User: The target is the bacterial molybdopterin synthase sulfur carrier subunit, and the binder is an antibody Fv. Where do they meet?

Target sequence: MKIKVKGYFTLRKAMDNKAVLEIEMKNASLGDVLKDLSNRFGEGFSDLIFDPKTKEVKNHILILVNGRHYIFLPKRLATELKEGDEVALFPQIAGG

Starting design: VH: EVQLVQSGAEVKKPGASVKVSCKASGYTFTSYSIHWVRQAPGQGLEWIGGINPENGKTIYRRKFQGRVTMTADTSTSTVYMELSSLRSEDTAVYYCAREDPLYLDYWGQGTLVTVSS VL: DVQVTQSPSSLSASVGDRVTITCRSSQSVEFAPGFYPLSWYLHKPGKAPQLLIYEASNRASGVPDRFSGSGSGTDFTLTISSLQPEDFATYYCMQVDDESLTFGQGTKVEIK

In silico complex, binder last:
């Protein structure tokens, strides 16, 4: 299935300045997508998203699945994605 | 309760520099970026730039690039904004404000900077 | 760079009036479907600005429900359903884009 990923601000820079990245994954959760992105872009990406000690998503990182905050989805990071789903990632505007 | 407490009023001559402080409390300082916004007399709000205190990275409005420097001291939970080569047009109230992603949720009390000859 | 224009520049109103303020961006910034990084602030002389609305339509904590935000694309509206004495102030919208924050020029709400 194809997933669209949009990173903003410093995350866009960490994703090679692509406005929209399409990734091909089989059965994937939101968490699986974030891991795939971390593998593609390295610590420059993962350090913006994840707390290095807890490995949890940092406070005030905004992650939207089709425009909806992942924290309001029943399975949060375990949310299964579907063909054509869009994931948007926001760090802080200043210095993300 | 989140608080941003700024340093006191400053009077400067043209060509000088000013450094305004913003001390944060009531939250995890390194988890939120701080922005600076000013209001000149009779004018609206104008964004200057911001800093992420976790890594010290900054973003500046193009108009201020080269004249503004923002720094953070995590040991005192304080951000600083220094504006150099002051002109009379820089007379304004300067506010610091905390960023919760994509908006400014808490603001400092403001610091009046007066630039006069 | 996104340009942001508010209207009206000022208005006079009485307590109890319904007030509508508009904010127009030169281009739409929709970061995700239905997600607009536009916020509204209240500002009184000698006081810090106060966040009222974020993400176009969400009330900030402690903001009375007489304040509401709406809009999409390039056009956004702040509505005060029944103006109170403490609501006489200048109101600003703020648009976020990829590299900057841009305030509207402000709308001053004055007592009639």
């Amino acid at each position: 299935m194809k997933i669209k990923v949009k990173g903003y601000f410093t995350l866009r820079k960490a994703m090679d300045n692509k406005a929209v990245l399409e990734i091909e994954m089989k059965n994937a959760s939101l968490g699986d997508v974030l891991k795939d992105l971390s593998n593609r872009f390295g610590e420059g990406f993962s350090d913006l998203i994840f707390d290095p000690k807890t490995k949890e998503v940092k406070n005030h990182i905004l992650i939207l699945v089709n425009g909806r905050h992942y924290i309001f989805l029943p399975k949060r990071l375990a949310t299964e994605l579907k063909e054509g789903d869009e994931v948007a990632l926001f760090p802080q505007i200043a210095g993300g | 309760e989140v608080q941003l407490v700024q340093s006191g009023a400053e009077v400067k001559k043209p060509g000088a520099s000013v450094k305004v402080s913003c001390k944060a409390s009531g939250y995890t300082f390194t988890s939120y970026s701080i922005h600076w916004v000013r209001q000149a007399p009779g004018q609206g709000l104008e964004w200057i730039g911001g800093i992420n205190p976790e890594n010290g990275k900054t973003i500046y409005r193009r108009k201020f690039q080269g004249r503004v420097t923002m720094t953070a001291d995590t040991s005192t939970s304080t951000v600083y904004m220094e504006l150099s080569s002051l002109r009379s047009e820089d007379t304004a109230v300067y506010y610091c404000a905390r960023e919760d992603p994509l908006y400014l949720d808490y603001w400092g009390q403001g610091t009046l900077v007066t630039v006069s000859s | 760079d996104v340009q942001v224009t508010q209207s009206p520049s000022s208005l006079s109103a009485s307590v109890g009036d319904r007030v509508t303020i508009t904010c127009r961006s030169s281009q739409s910034v929709e970061f995700a479907p239905g997600f607009y990084p536009l916020s509204w602030y209240l500002h009184k002389p000698g006081k810090a600005p106060q966040l009222l609305i974020y993400e176009a339509s969400n009330r900030a904590s402690g903001v009375p429900d007489r304040f509401s935000g709406s809009g999409s694309g390039t056009d956004f509206t702040l509505t005060i359903s029944s103006l109170q004495p403490e609501d006489f102030a200048t109101y600003y919208c703020m648009q976020v884009d990829d590299e900057s924050l841009t305030f509207g020029q402000g709308t001053k709400v004055e007592i009639k």

Model: The site covers the target's C-terminal tail, including Gln92, Ile93, Ala94 and Gly95, and neighbouring strands and loops bearing Tyr8, His60, Leu62 and Phe90. Binder residues are marked HC for heavy chain or LC for light chain and numbered sequentially along each; unmarked residues are the target's. All structures and binding effects here are computed estimates, not measurements.

User: Each round is compared with the best design so far, the reference. Is the HC H35R variant predicted to be the better binder here?

Model: No, it is predicted to be far worse. HC His35, in the first heavy-chain loop, rests against Ile93, while the variant cannot be placed reliably on the target. A long, charged arginine probably fits poorly beside that hydrophobic side chain.

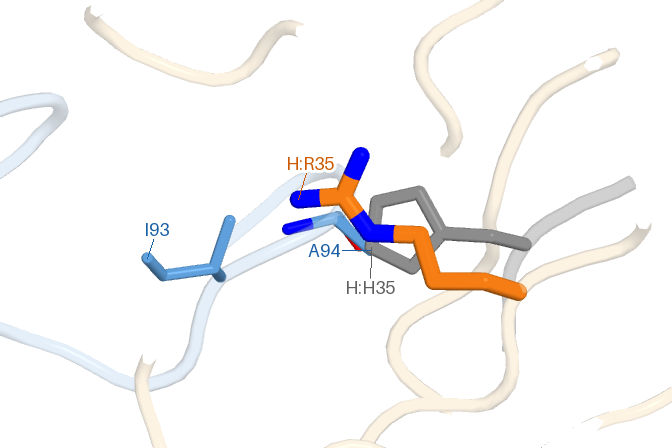
HC H35R beside Ile93 and Ala94, with the old side chain gray, the new one orange and target residues blue. Only one of the repeated predictions is pictured each time, with dashes for its possible hydrogen bonds; the text goes by what most predictions agree on, which may be fewer bonds.

User: What consequence does HC E99F with LC D98Y have for binding?

Model: Predicted binding becomes weaker. In the reference, HC Glu99 lies against Gln92 and Ile93 and hydrogen-bonds to the backbone of Ile93 and Ala94, while LC Asp98 forms a salt bridge with Arg12. The variant's placement is uncertain. Losing either acid could matter, and their effects cannot be separated.

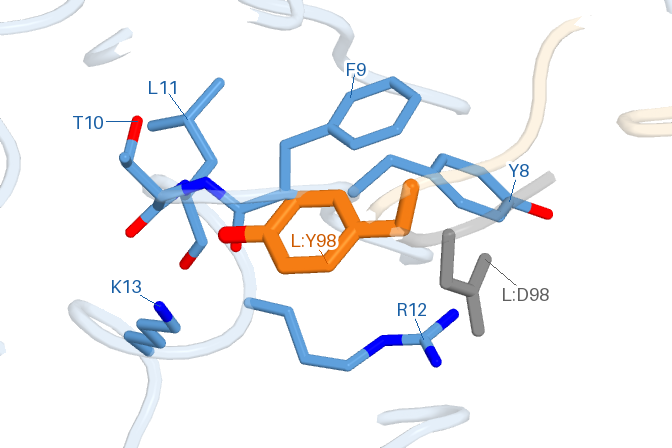
LC D98Y overlaid on the earlier design's pose, near target residues Tyr8 through Lys13.

User: How does HC I51M with LC L101H fare against the reference?

Model: It fares far worse in the prediction. HC Ile51 only grazes Ala94, whereas LC Leu101 sits against Ile93. No dependable arrangement emerges for the variant. A polar histidine beside Ile93 is a plausible cause, though the methionine may contribute.

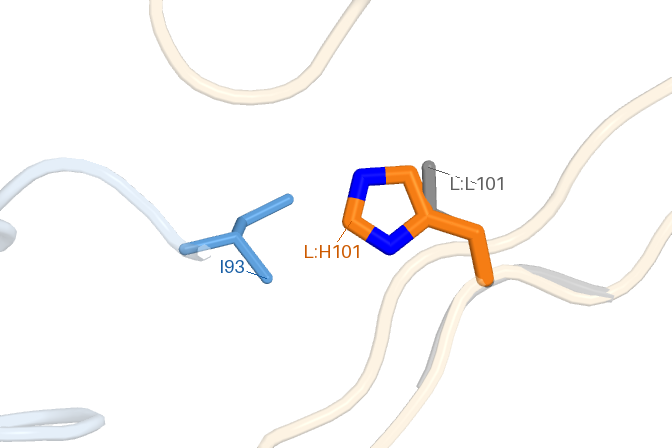
LC L101H overlaid on the earlier design's pose, beside Ile93.

User: Does HC S33E with HC N52D make this a weaker binder?

Model: Yes, it is expected to be far weaker. HC Ser33 hydrogen-bonds to Gln92 and the Ala94 backbone, and HC Asn52 to the Gly95 backbone. The new contacts are unresolved, but two added negative charges may repel each other or the target's terminal carboxylate.

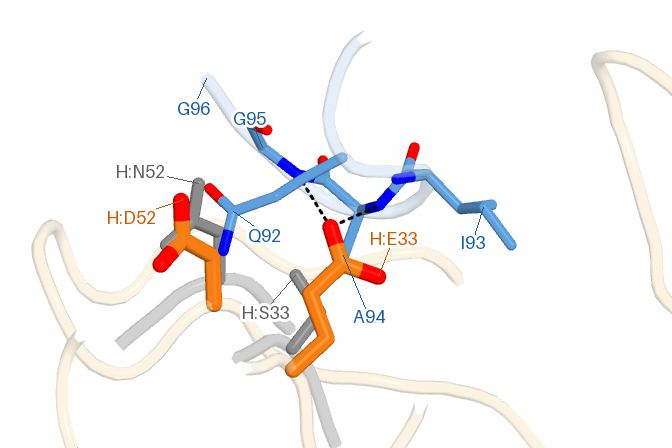
HC S33E and HC N52D along the tail from Gln92 to Gly96.

User: Would LC E99T be a stronger or a weaker candidate?

Model: Weaker, the prediction suggests. LC Glu99, in the third light-chain loop, hardly reaches Phe9, and the threonine variant has no trustworthy placement. The contacts do not explain this loss.

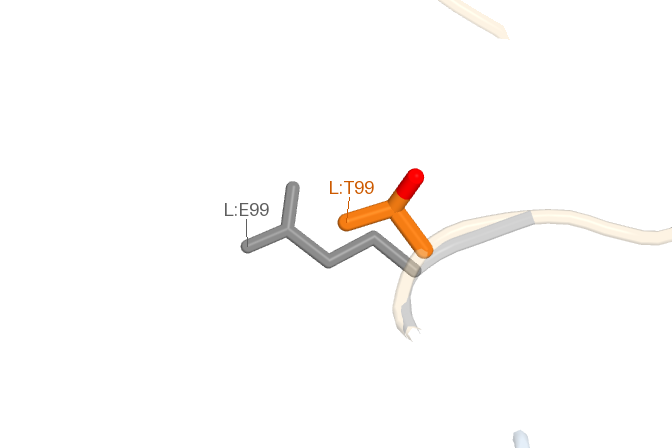
LC E99T, with no target residue close enough to be drawn.

User: Is HC N55D with HC E99D predicted to be the better binder?

Model: No, it is predicted to be far worse. HC Asn55 hydrogen-bonds to the Gly95 backbone, and HC Glu99 holds the backbone just before it. The variant's geometry is uncertain. Aspartate lacks asparagine's hydrogen-bond donor and glutamate's reach, so either replacement could loosen the hold on the tail.

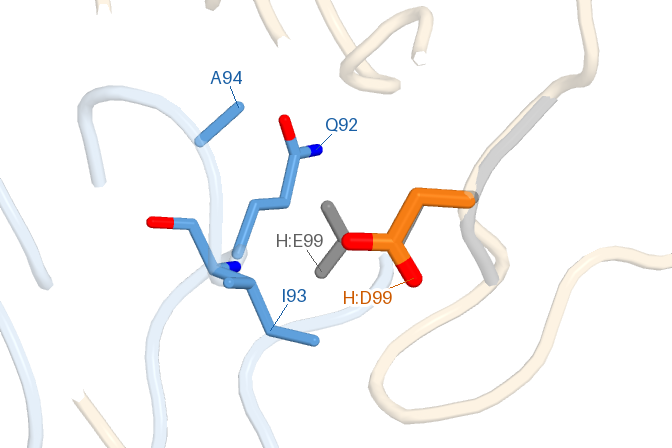
HC E99D overlaid on the earlier design's pose, beside Gln92, Ile93 and Ala94.

User: What does LC P33K do to binding?

Model: Predicted binding becomes stronger. LC Pro33, in the first light-chain loop, leans on Glu86, whereas the lysine hydrogen-bonds to it through its own backbone. Proline has no backbone NH, so gaining that donor may matter more than gaining the charge. This variant becomes the reference.

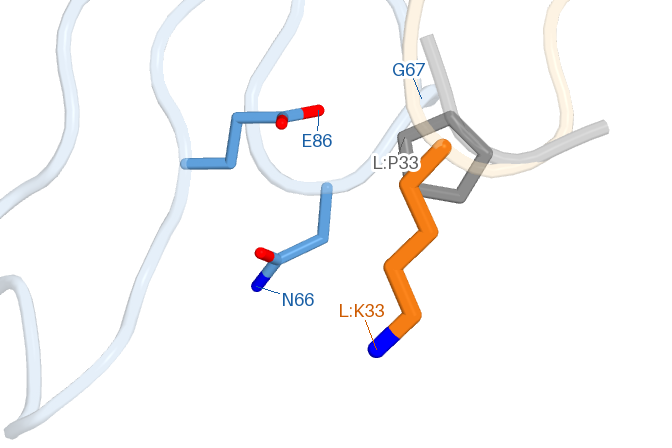
LC P33K near Asn66, Gly67 and Glu86.

User: How does HC P101H with LC G34N fare?

Model: It fares far better in the prediction. HC Pro101 contacts His60; the histidine keeps that contact, reaches Leu62 and hydrogen-bonds to the Asn59 backbone. LC Gly34 has no stable contact, whereas the asparagine bonds to the Asn66 backbone.

Elsewhere, HC Leu102 gains contact with Leu62, and LC Lys33 meets Asn66 and pairs backbone to backbone with Gly67, although LC Glu55 loses a hydrogen bond to His69. Both loops appear better anchored, but this round cannot divide the credit. Both replacements join the reference.

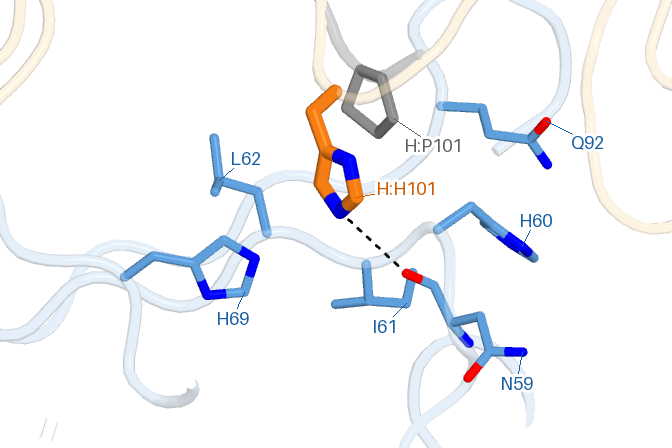
HC P101H among target residues including Asn59, His60 and Leu62.

User: Does HC L102Y make this a weaker binder?

Model: Yes, it is predicted to be weaker. HC Leu102, in the third heavy-chain loop, nestles against Leu62, Phe90 and Ile93. Tyrosine keeps the latter two, trades Leu62 for Phe9 and hydrogen-bonds to the Pro91 backbone. Despite that bond, this hydrophobic patch seems to suit the smaller leucine better.

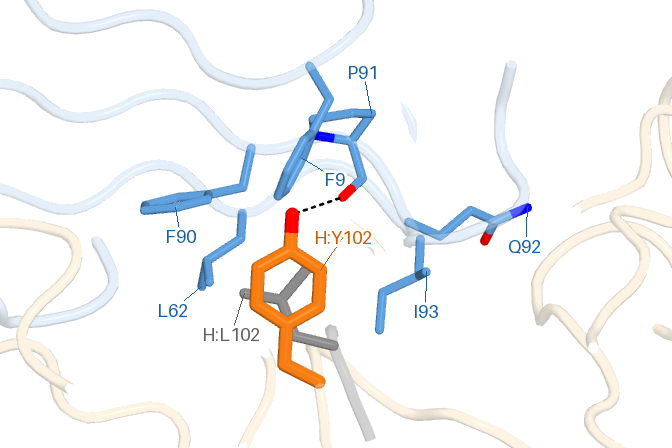
HC L102Y beside Phe9, Leu62, Phe90, Pro91 and Ile93.

User: Would HC G50N with LC E99R be a stronger or a weaker candidate?

Model: Far weaker, as modelled. HC Gly50 scarcely meets Ala94, while the asparagine presses against it. LC Glu99 rests on Phe9 in this reference, but arginine finds no lasting contact.

HC Asn52 gains contact with Ala94 but loses its bond to Gly95, HC Ser33 loses its bond to Ala94, and HC His35 leaves Ile93. Filling the space beside the glycine may displace the tail, though neither replacement is tested alone.

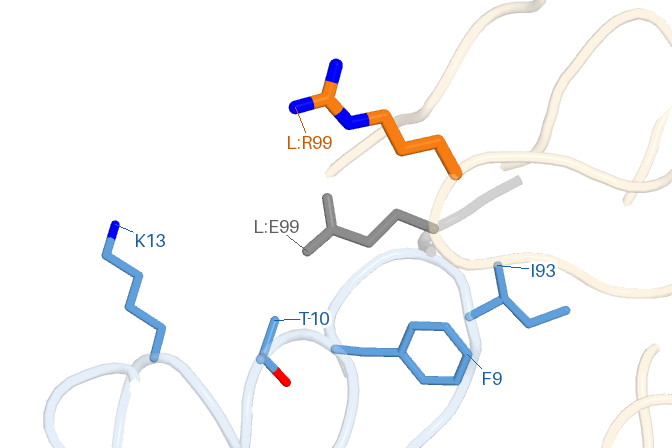
LC E99R with Phe9, Thr10, Lys13 and Ile93.

User: Is LC N34G predicted to be the better binder?

Model: No, it is predicted to be worse. Restoring glycine removes the bond to the Asn66 backbone. LC Lys33 also loses its contacts with Asn66 and Gly67, and LC Phe35 parts from Phe90. This isolates a contribution from LC Asn34, which probably steadies the surrounding loop.

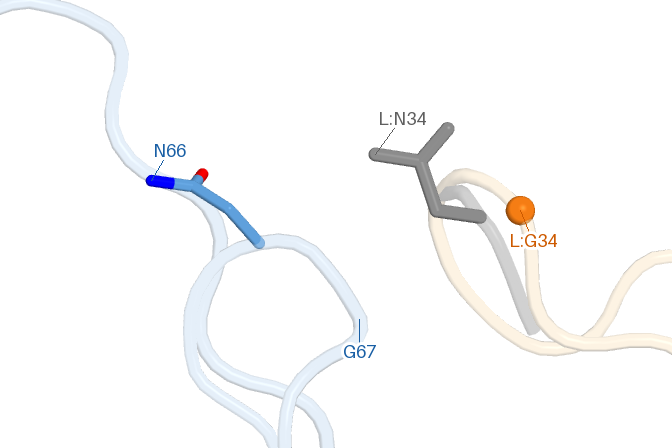
LC N34G beside Asn66 and Gly67.

User: What consequence does HC S31D have?

Model: Essentially none; predicted binding is about unchanged. In this reference, HC Ser31 hydrogen-bonds through its backbone to His60, while aspartate only brushes Asn59, His60 and Gln92. That bond appears dispensable, and the reference stays.

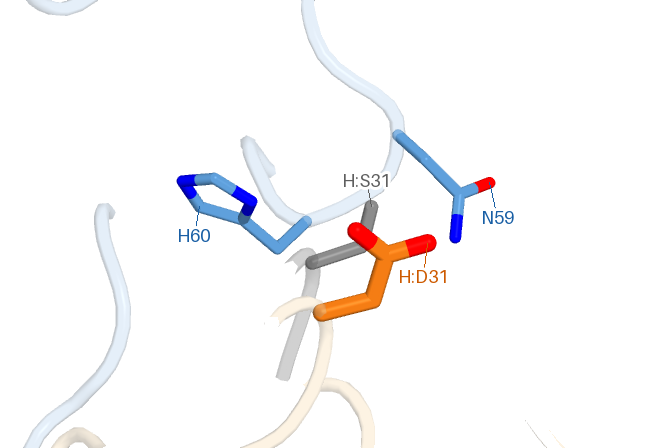
HC S31D near Asn59 and His60.

User: How does HC N52Q fare against the reference?

Model: It fares about equally in the prediction. Glutamine still lies against Gly95 but swaps asparagine's bond to that backbone for one to Gln92, while HC Ser33 loses its backbone bond to Gln92. The gain and losses may cancel, and the replacement is not kept.

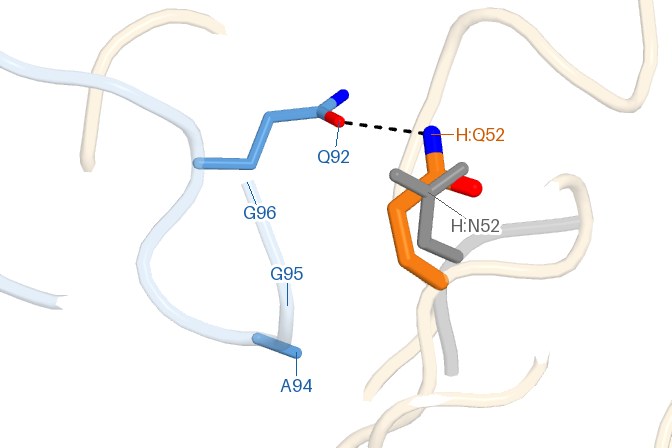
HC N52Q beside Gln92, Ala94, Gly95 and Gly96.

User: Does HC S31Q with HC N52L weaken the binder?

Model: Yes, computed binding is weaker. HC Gln31 touches His60 and HC Leu52 touches Gly95, but neither keeps its predecessor's hydrogen bond. HC Ser33 also loses a bond to Gln92, and HC Leu102 leaves Leu62. Since HC position 52 tolerates glutamine, losing the amide is a plausible cause, though the other replacement could share the blame.

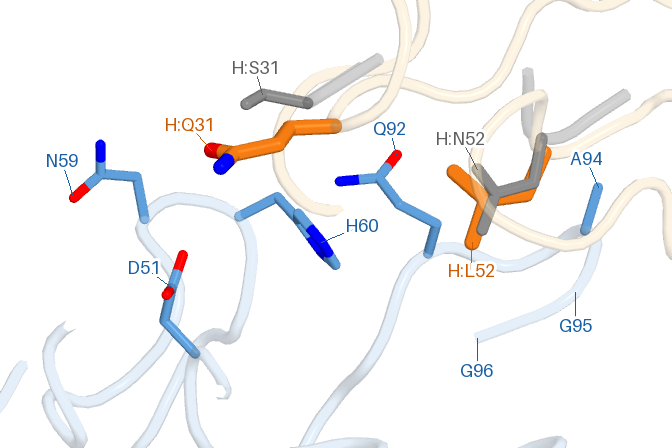
HC S31Q and HC N52L with target residues including His60, Gln92 and Gly95.

User: Would HC S31N with HC S33A be stronger or weaker?

Model: Neither; the prediction is about equivalent. HC Asn31 preserves the backbone bond to His60. HC Ala33 keeps its packing and backbone bond with Gln92 but lacks serine's side-chain bonds to Gln92 and Ala94. Small size may matter more there than the hydroxyl. The reference is unchanged.

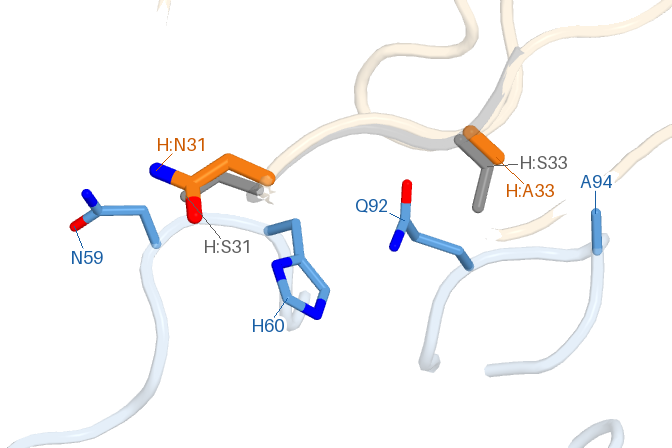
HC S31N and HC S33A near Asn59, His60, Gln92 and Ala94.

User: Is HC E99P predicted to be the better binder?

Model: No, it is predicted to be worse. Proline still touches Ile93 but gives up Gln92 and glutamate's bonds to the tail backbone. HC Ser33 shifts its bond from Ala94 to Ile93, HC Asn52 loses its packing against Gly95, and HC Asn55 loses its bond there. The carboxylate probably helps align the tail by accepting hydrogen bonds from its backbone.

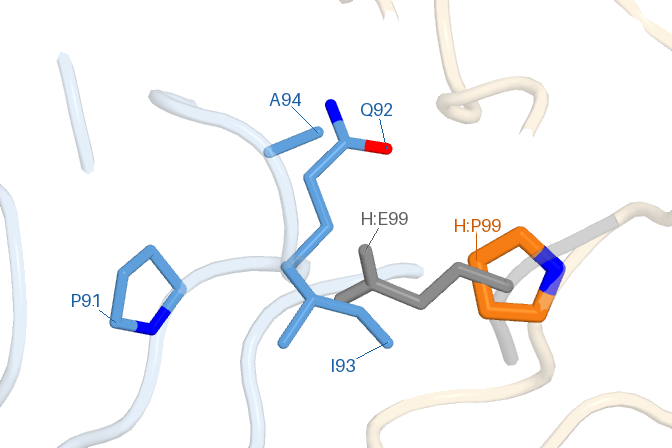
HC E99P beside Pro91, Gln92, Ile93 and Ala94.

User: What consequence does LC F31M have for binding?

Model: Predicted binding becomes stronger. Methionine retains phenylalanine's backbone bond to Tyr8 and its packing against Tyr8 and Phe90, while dropping Phe9. A flexible hydrophobic chain may settle more comfortably among these rings, though the contacts alone do not explain the gain. This variant becomes the reference.

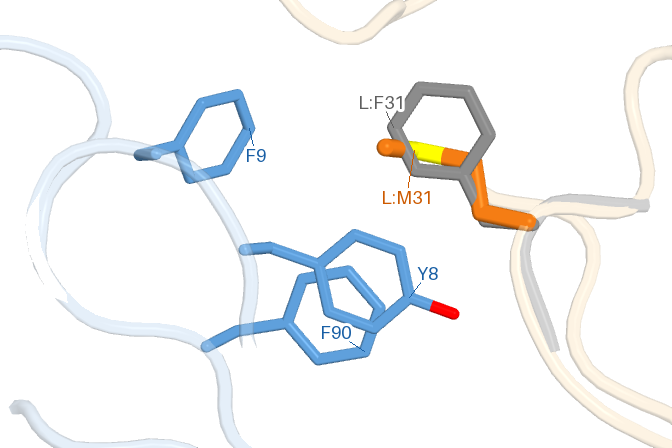
LC F31M among Tyr8, Phe9 and Phe90.

User: Which design comes out best overall?

Model: The one combining HC P101H with LC F31M, LC P33K and LC G34N. It is predicted to bind far better than the start, with a confidently modelled interface.

Final design: VH: EVQLVQSGAEVKKPGASVKVSCKASGYTFTSYSIHWVRQAPGQGLEWIGGINPENGKTIYRRKFQGRVTMTADTSTSTVYMELSSLRSEDTAVYYCAREDHLYLDYWGQGTLVTVSS VL: DVQVTQSPSSLSASVGDRVTITCRSSQSVEMAKNFYPLSWYLHKPGKAPQLLIYEASNRASGVPDRFSGSGSGTDFTLTISSLQPEDFATYYCMQVDDESLTFGQGTKVEIK

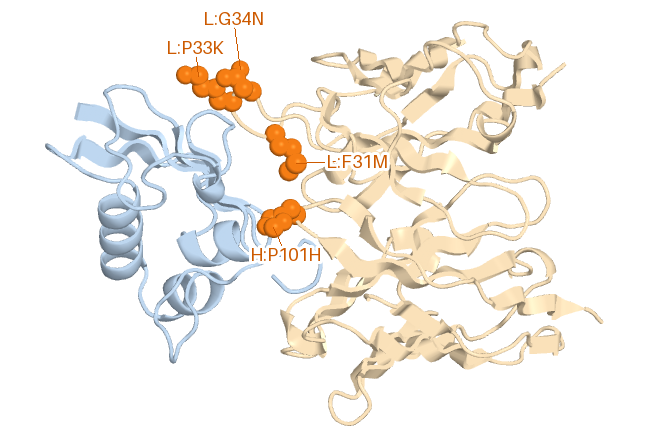
The whole final complex, with the target pale blue, the binder pale orange and side chains that differ from the start as orange spheres.

User: What does this target want from a binder?

Model: The predictions favor a snug, partly polar cradle for the tail. HC Glu99 accepts a hydrogen bond from its backbone, amides at HC positions 52 and 55 bond near its tip, and HC His35, HC Leu102 and LC Leu101 surround Ile93. Small residues at HC positions 33 and 50 appear to leave it room, while HC position 31 tolerates some polar alternatives.

Beyond the tail, they favor flexible, hydrophobic LC Met31 against Tyr8 and Phe90, an available backbone NH at LC position 33, and LC Asn34 reaching the Asn66 backbone. HC His101 suits the surface around Asn59 and Leu62, though it is never added alone. The best design also keeps LC Asp98 opposite Arg12, and LC Glu99 beside it.

They argue against arginine at HC position 35, tyrosine at HC position 102 and removing the glutamate at position 99 of either chain. Paired replacements suggest, less certainly, avoiding extra charge or crowding around the tail. An added hydrogen bond does not by itself ensure stronger predicted binding.